# Minibinder mutations against a Rickettsia PD-(D/E)XK protein

The target is a PD-(D/E)XK nuclease transposase family protein from Rickettsia rhipicephali, possibly just one domain of it. The site is a hydrophobic face of its strands, bordered by charged loops. All structures and changes in binding described here come from computation, not measurement.

Target sequence: MFDLKVKDETGRWYIIEMQRKMEKDYLNRTQLYGCYTYVSQIKKGMKHKDLLPVVIISIIRAKALPDELPYISYHHIKESNTHKQYLFSLTYVFIELGKFKKK

Starting binder: SEEEEMEKRLRNIAKQLEEKYDRVDKGIEGLSEEEAEEKKEKLRGAIQKTKNYLDWLMEEEDEDIKSLMIRIAEKLIKLARRLFQ

Here is the predicted structure of the unmutated complex.
Amino acid sequence: MFDLKVKDETGRWYIIEMQRKMEKDYLNRTQLYGCYTYVSQIKKGMKHKDLLPVVIISIIRAKALPDELPYISYHHIKESNTHKQYLFSLTYVFIELGKFKKK
Amino acid sequence: SEEEEMEKRLRNIAKQLEEKYDRVDKGIEGLSEEEAEEKKEKLRGAIQKTKNYLDWLMEEEDEDIKSLMIRIAEKLIKLARRLFQ
């Protein structure tokens, strides 16, 4: 399996996934891949403060999330009461092509 | 057309990535053996994803989806260019 994996100028890792066909358990597989990517940064001598955020961008032809979500949806780890973000390790972005309509 | 222009851009970036891969493989880039293997892995992934995206774009029949894929391709090309460095 070949992935597009790139670090941007702000120091975040971007992984681009593409899914033309609906796949069973896609959301679980994507989350697992994000976790593996984050952990794979660990090398000899690396300190925890050096771990960089990982962003998984999934380009999907089919619908993977409920219809009320827009065609681009951002999924962050947020504190449940305030919705403020203090944990930045993983971000999942879904671009659901089938929801888009050109105006 | 906008589609034809994006097809050319995607083919060009794939060609540039393949040329970079070849230079790294031939040892011209001044990388250690470990660095070269890591770079080739990233380049191979980018080449395959770019070609697969291009194939998808050319095969896609839904005009709204195709229009969005063209917009996304602009960002994908920008990201892939970081592998030239």
């Amino acid at each position: 399996m070949f992935d597009l994996k790139v670090k941007d100028e702000t120091g975040r890792w971007y992984i681009i996934e593409m899914q033309r066909k609906m796949e069973k358990d896609y959301l679980n597989r994507t989350q697992l891949y994000g976790c593996y990517t984050y952990v794979s940064q660990i090398k000899k001598g690396m300190k925890h403060k050096d771990l960089l955020p990982v962003v998984i961008i999934s380009i999907i032809r089919a619908k993977a999330l409920p219809d009320e979500l827009p065609y681009i949806s951002y999924h962050h780890i947020k504190e449940s009461n305030t919705h403020k973000q203090y944990l930045f390790s993983l971000t999942y972005v879904f671009i659901e092509l089938g929801k888009f309509k050109k105006k | 057309s906008e589609e034809e222009e994006m097809e050319k851009r995607l083919r060009n970036i794939a060609k540039q990535l393949e040329e970079k891969y070849d230079r790294v493989d031939k040892g011209i880039e001044g990388l250690s053996e470990e660095e070269a293997e890591e770079k080739k892995e990233k380049l191979r992934g980018a080449i395959q994803k770019t070609k697969n995206y291009l194939d998808w774009l050319m095969e896609e029949e839904d005009e709204d989806i195709k229009s969005l894929m063209i917009r996304i391709a602009e960002k994908l090309i920008k990201l892939a260019r970081r592998l030239f460095q």

The binder, an 85-residue helical protein, lays helices 2 and 3 across target Phe2, Leu4, Ile16, Met18, Ile59, Ile95, Leu97 and Phe100. Mutations are always in the binder. Each variant is made from, and compared with, the parent sequence, meaning the best design so far.

## Tyr53 to Leu, Ser67 to Asn, Leu68 to Asp

Tyr53 in helix 2 rests on target Met18. In helix 3, Ser67 grazes target Lys102, and Leu68 sits against target Tyr71, Leu97 and Phe100.

Predicted affinity is much lower, and no reliable pose emerges. Placing a charge in the hydrophobic patch around Leu68 is a plausible cause, though the mutations are not tested separately.

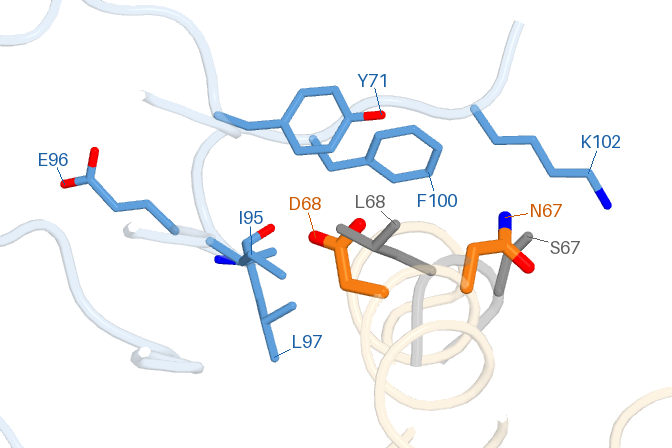
Leu68 to Asp and Ser67 to Asn, overlaid on the parent pose near target Tyr71, Leu97, Phe100 and Lys102, with old side chains gray, new ones orange and target residues blue. In every panel, a dashed line is a polar contact in that particular model; some don't hold up in repeat predictions, and the text doesn't count them.

## Arg44 to Ala, Glu59 to Tyr, Ile72 to Trp

In helix 2, Arg44 lies against target Phe2 and Glu59 forms a salt bridge with target Arg20. Ile72 in helix 3 meets target Ile59 and Ile95.

The calculation strongly disfavors this variant. Ala44 and Tyr59 make no lasting contact, while Trp72 touches target Ile72 and Ile95. The lost salt bridge and the bulky indole may both contribute.

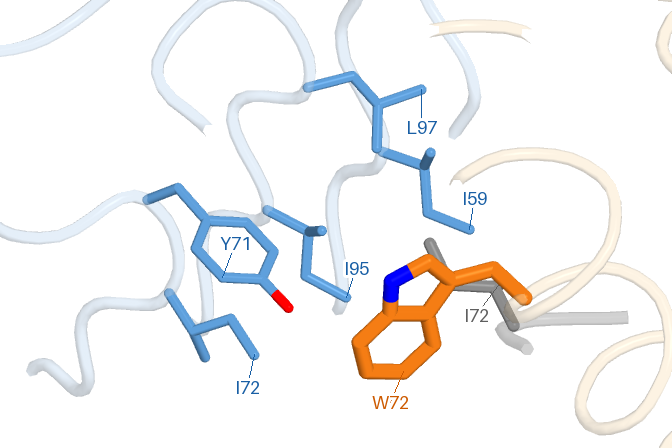
Ile72 to Trp beside target Ile59, Ile72 and Ile95.

## Asp62 to Glu, Leu68 to Ala, Leu76 to Asn

Asp62, in the loop before helix 3, brushes target Arg61. Leu68 covers the target's Leu97 patch, and Leu76, further along helix 3, contacts target Ile16 and Ile59.

By the model, this variant is far less likely to bind. Glu62 stays marginal, Ala68 reaches only target Phe100, and Asn76 disengages. Lost hydrophobic packing is the likely explanation.

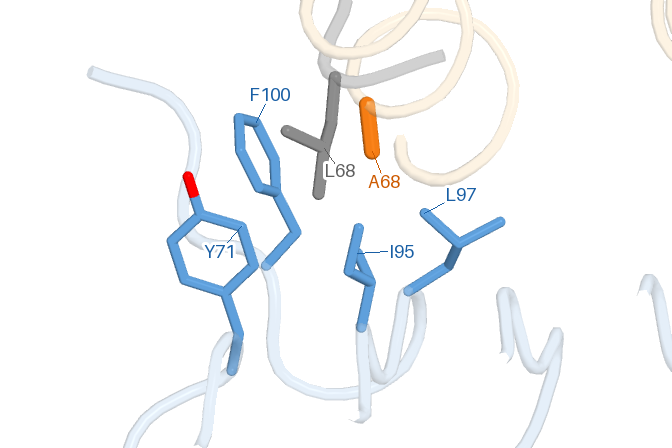
Leu68 to Ala near target Tyr71, Leu97 and Phe100.

## Glu60 to Gln

Glu60, in the same loop, pairs with target Arg61.

The mutation is predicted to be very damaging, leaving no trustworthy pose. Glutamine is similar in size but neutral, so the negative charge appears to matter.

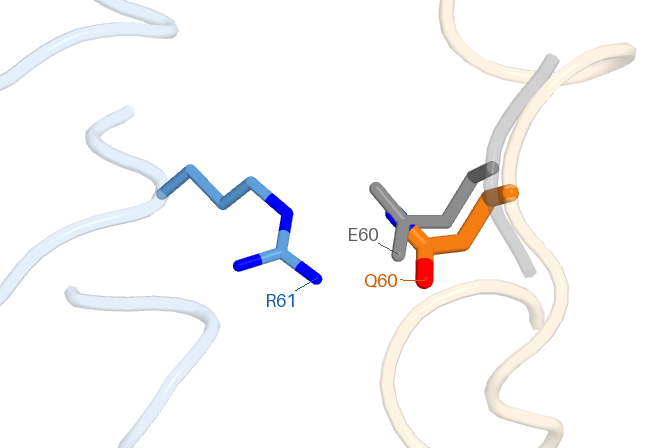
Glu60 to Gln, overlaid on the parent pose beside target Arg61.

## Ala46 to Gly

Ala46 in helix 2 lightly touches target Asp3 and Leu4.

Predicted affinity is lower. Gly46 only skims target Phe2, and binder Lys49 leaves target Leu4 while gaining a salt bridge to target Glu17. Glycine may loosen the helix.

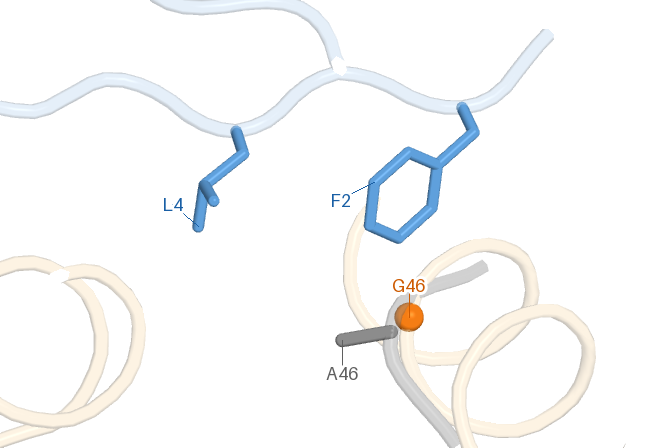
Ala46 to Gly near target Phe2 and Leu4.

## Ala46 to Arg, Leu68 to Val, Arg71 to Glu

Ala46 borders target Leu4, Leu68 sits on the target's Leu97 patch, and Arg71 in helix 3 just reaches target Phe100.

The combination is computed to be highly unfavorable. Arg46 grazes the target's N-terminus, Val68 loses target Tyr71, and Glu71 has no stable contact. Valine may be too short, but its share of the effect is unknown.

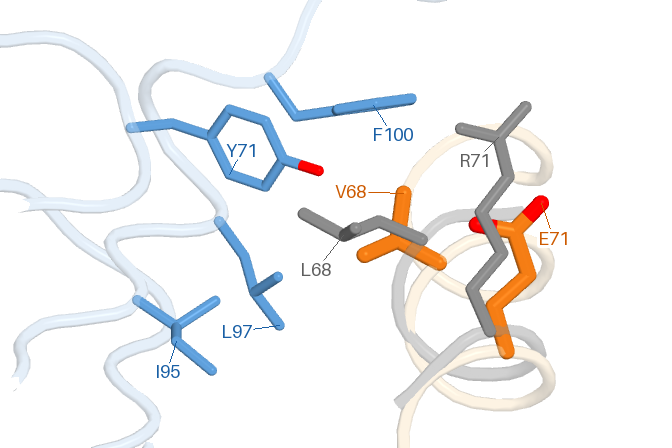
Leu68 to Val and Arg71 to Glu near target Tyr71, Leu97 and Phe100.

## Leu76 to Ile

Leu76 lies on target Ile16 and Ile59.

Predicted affinity is higher, and this variant becomes the parent sequence. Ile76 makes only glancing contact with target Leu4, Met18 and Ile59, and binder Arg82 loses its salt bridge to target Glu9. The contacts do not explain the gain.

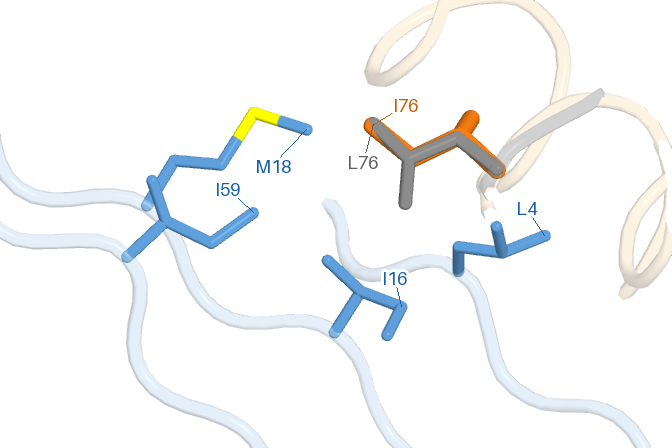
Leu76 to Ile among target Leu4, Ile16, Met18 and Ile59.

## Lys42 to Ile, Met69 to Trp, Leu83 to Met

Lys42 in helix 2 leans on target Trp13. In helix 3, Met69 contacts target Leu97 and Leu83 contacts target Val6.

The modelled chance of binding falls steeply, with no dependable pose. Trp69 may be too large for its place, although any of the mutations could be responsible.

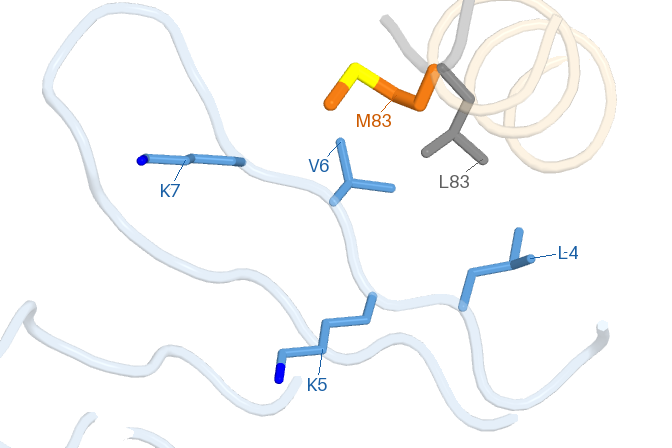
Leu83 to Met near target Leu4 and Val6.

## Glu59 to Trp, Leu68 to Phe, Ile76 to Met

Glu59 pairs with target Arg20, Leu68 covers the target's Leu97 patch, and Ile76 skims target Leu4, Met18 and Ile59.

These mutations are predicted to be severely damaging, and the model finds no convincing pose. Trp59 cannot form the salt bridge, and Phe68 may crowd its neighbors.

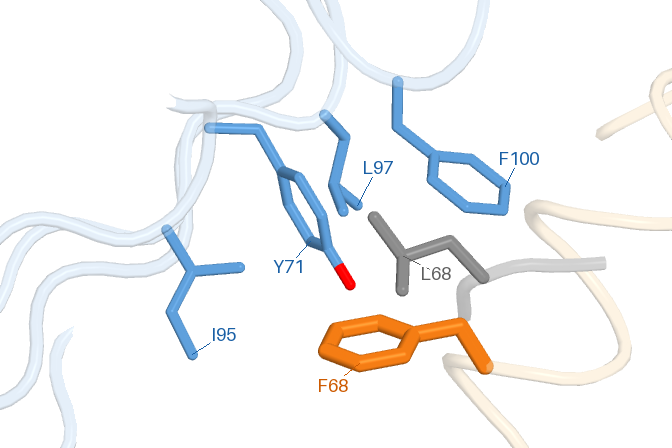
Leu68 to Phe near target Tyr71, Leu97 and Phe100.

## Gly45 to Asn, Tyr53 to Val, Arg82 to Asp

Gly45 in helix 2 grazes target residues 2 to 4, and Tyr53 contacts target Met18 and Ile59. Arg82, near the end of helix 3, lies along target residues 6 to 9, hydrogen bonding to the backbone of Lys7 and Asp8.

This variant is disfavored by the calculation. The pose shifts: Asn45 brushes target Asp3, Val53 moves to target Phe2, and Asp82 loses contact. Target Asp8 and Glu9 may repel the new acid.

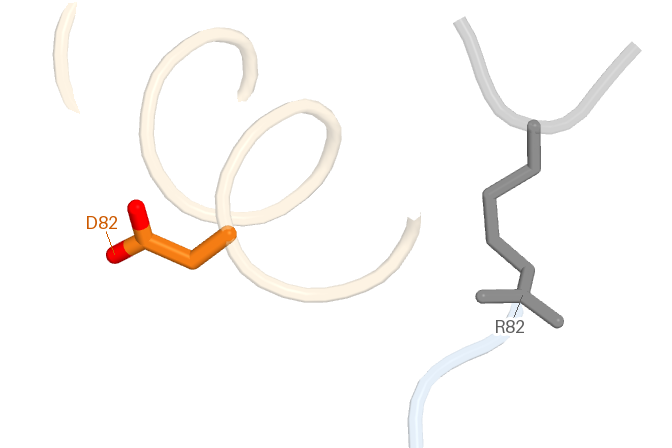
Arg82 to Asp, with the old binder overlaid on the new pose and no target residue near enough to draw.

## Ala14 to Val, Lys49 to Val, Arg82 to Leu

Ala14 in helix 1 is off the interface. Lys49 in helix 2 touches target Leu4 and Met18 and pairs with target Asp3. Arg82 runs along target residues 6 to 9.

The set is predicted to be advantageous, and all three mutations enter the parent sequence. Val14 stays off the target, Val49 contacts target Phe2, Asp3, Leu4 and Met18, and Leu82 meets target Val6 and Asp8. Hydrophobic packing seems to outweigh the lost polar bonds, though no single mutation can be credited.

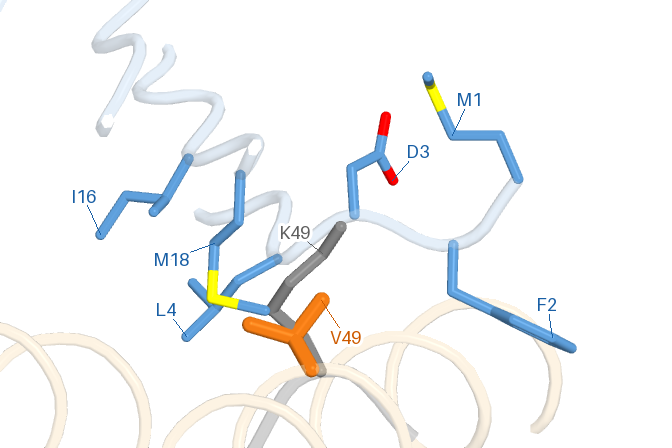
Lys49 to Val among target Phe2, Asp3, Leu4 and Met18.

## Arg81 to Lys

Arg81 in helix 3 has no persistent target contact.

The swap is predicted to be tolerated, with essentially no change, and is not carried forward. Lys81 keeps the charge and likewise stays clear of the target.

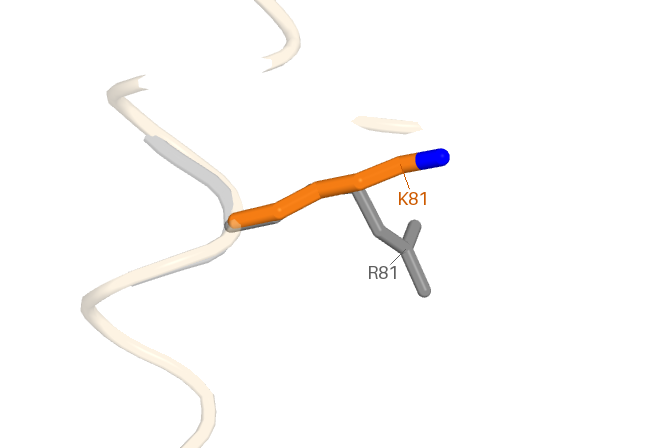
Arg81 to Lys, with no target residue near enough to draw.

## Trp56 to Glu, Asp62 to Tyr, Ala80 to Val

Trp56 in helix 2 spans target Met18, Arg20, Ile59, Arg61 and Leu97. Asp62 brushes target Arg61, and Ala80 in helix 3 brushes target Leu4.

Predicted affinity drops sharply. Glu56 pairs with both target arginines but loses Ile59 and Leu97, and binder Glu59 gives up its salt bridge. Tyr62 reaches target Lys101 and Val80 meets target Leu4. The new contacts probably cannot replace the indole's broad packing.

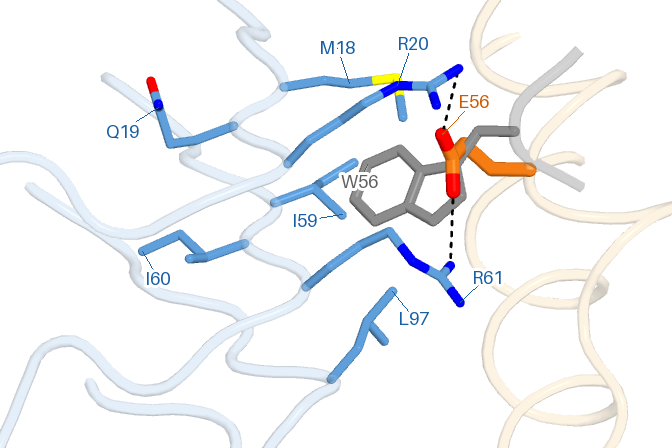
Trp56 to Glu among target Met18, Arg20, Ile59, Arg61 and Leu97.

## Glu59 to Ser, Ile72 to Val, Leu83 to Tyr

Glu59 pairs with target Arg20, Ile72 contacts target Ile95, and Leu83 rests on target Val6.

The result is computed to be unfavorable. Val72 touches target Ile59 and Ile95, and Tyr83 adds target Leu4 and a hydrogen bond to the target's Lys5 backbone. Ser59 scarcely reaches target Arg20, and the missing salt bridge may outweigh those additions.

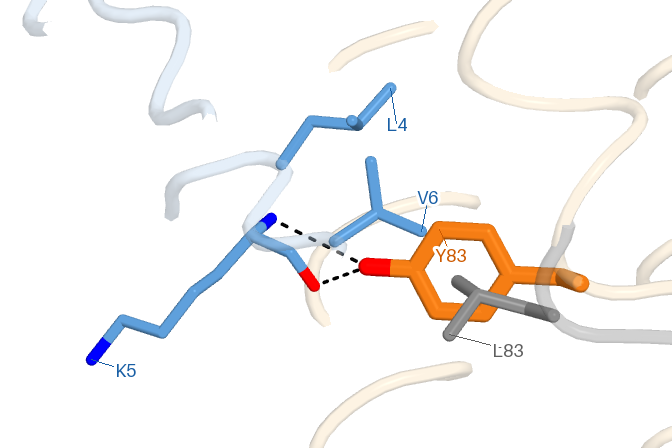
Leu83 to Tyr beside target Leu4, Lys5 and Val6.

## Ala46 to Val, Ile65 to Val, Arg71 to Trp

Ala46 skims target Asp3 and Leu4, Ile65 in helix 3 contacts target Arg61 and Leu97, and Arg71 has no firm partner.

The model makes this variant much less likely to bind. Val46 meets target Leu4, Val65 keeps the same partners, and Trp71 finds none. Binder Lys42, Arg44 and Gln48 lose contacts, suggesting a disturbed helix 2, but the cause is unclear.

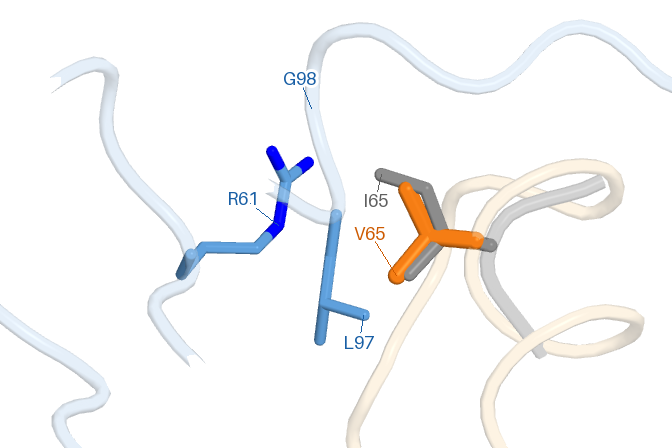
Ile65 to Val near target Arg61, Leu97 and Gly98.

## Asp62 to Glu, Ser67 to Leu, Ile72 to Phe

Asp62 grazes target Arg61, Ser67 grazes target Phe100 and Lys102, and Ile72 sits on target Ile95.

Predicted affinity is far lower. Glu62 remains peripheral, Leu67 meets target Lys102, and Phe72 contacts target Ile59 and Ile95. The contacts show little loss, but an aromatic ring at 72 may fit poorly, as with tryptophan.

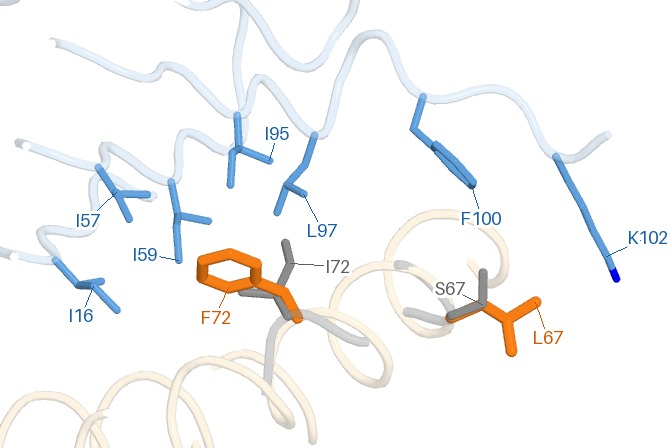
Ile72 to Phe and Ser67 to Leu near target Ile59, Ile95, Phe100 and Lys102.

## Lys42 to Gln, Arg71 to Met, Ile72 to Val

Lys42 lies against target Trp13, Arg71 lacks a stable contact, and Ile72 touches target Ile95.

The calculation favors this variant, and its mutations are kept. Gln42 hydrogen bonds to the target's Lys5 backbone, Met71 meets target Phe100, and Val72 contacts target Ile59 and Ile95. Binder Ile76 also reaches target Ile16. Helix 3 may seat more closely, but Val72 also appears in a disfavored variant, so its own effect is uncertain.

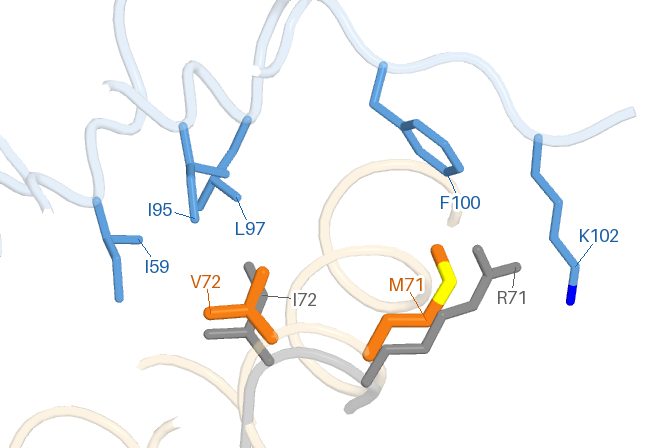
Ile72 to Val and Arg71 to Met near target Ile59, Ile95 and Phe100.

## The final design

The best design carries Val14, Gln42, Val49, Met71, Val72, Ile76 and Leu82. Its predicted affinity is far higher than that of the starting binder, and its interface is modelled with confidence.

Final sequence: SEEEEMEKRLRNIVKQLEEKYDRVDKGIEGLSEEEAEEKKEQLRGAIQVTKNYLDWLMEEEDEDIKSLMIMVAEKIIKLARLLFQ

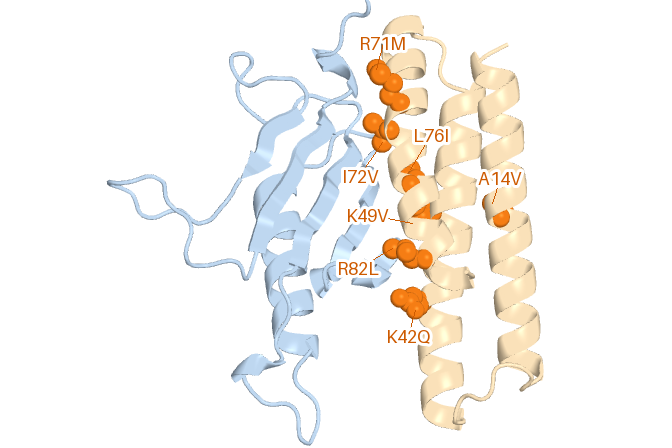
The final complex, with the target pale blue, the binder pale orange and side chains that differ from the start as orange spheres.

## What the target wants

The predictions favor a hydrophobic center. Binder Trp56 spans target Met18, Ile59 and Leu97, flanked by Tyr53, Ile65 and Met69. Leucine suits position 68, against target Tyr71, Leu97 and Phe100, with Met71 alongside. Compact aliphatic residues suit 72 and 76. Toward the target's N-terminus, the favored design puts Val49 over target Phe2 and Leu4, and Leu79, Leu82 and Leu83 over target Val6.

At the rim, the predictions favor acids at binder positions 60 and 59, facing target Arg61 and Arg20, and accept a hydrogen-bonding glutamine at 42.

They argue against neutralizing Glu60 or placing glycine at 46. Variants that replace Trp56, Glu59 or Leu68, put an aromatic at 72, or put an acid at 82 are also disfavored, though that evidence comes from combined mutations.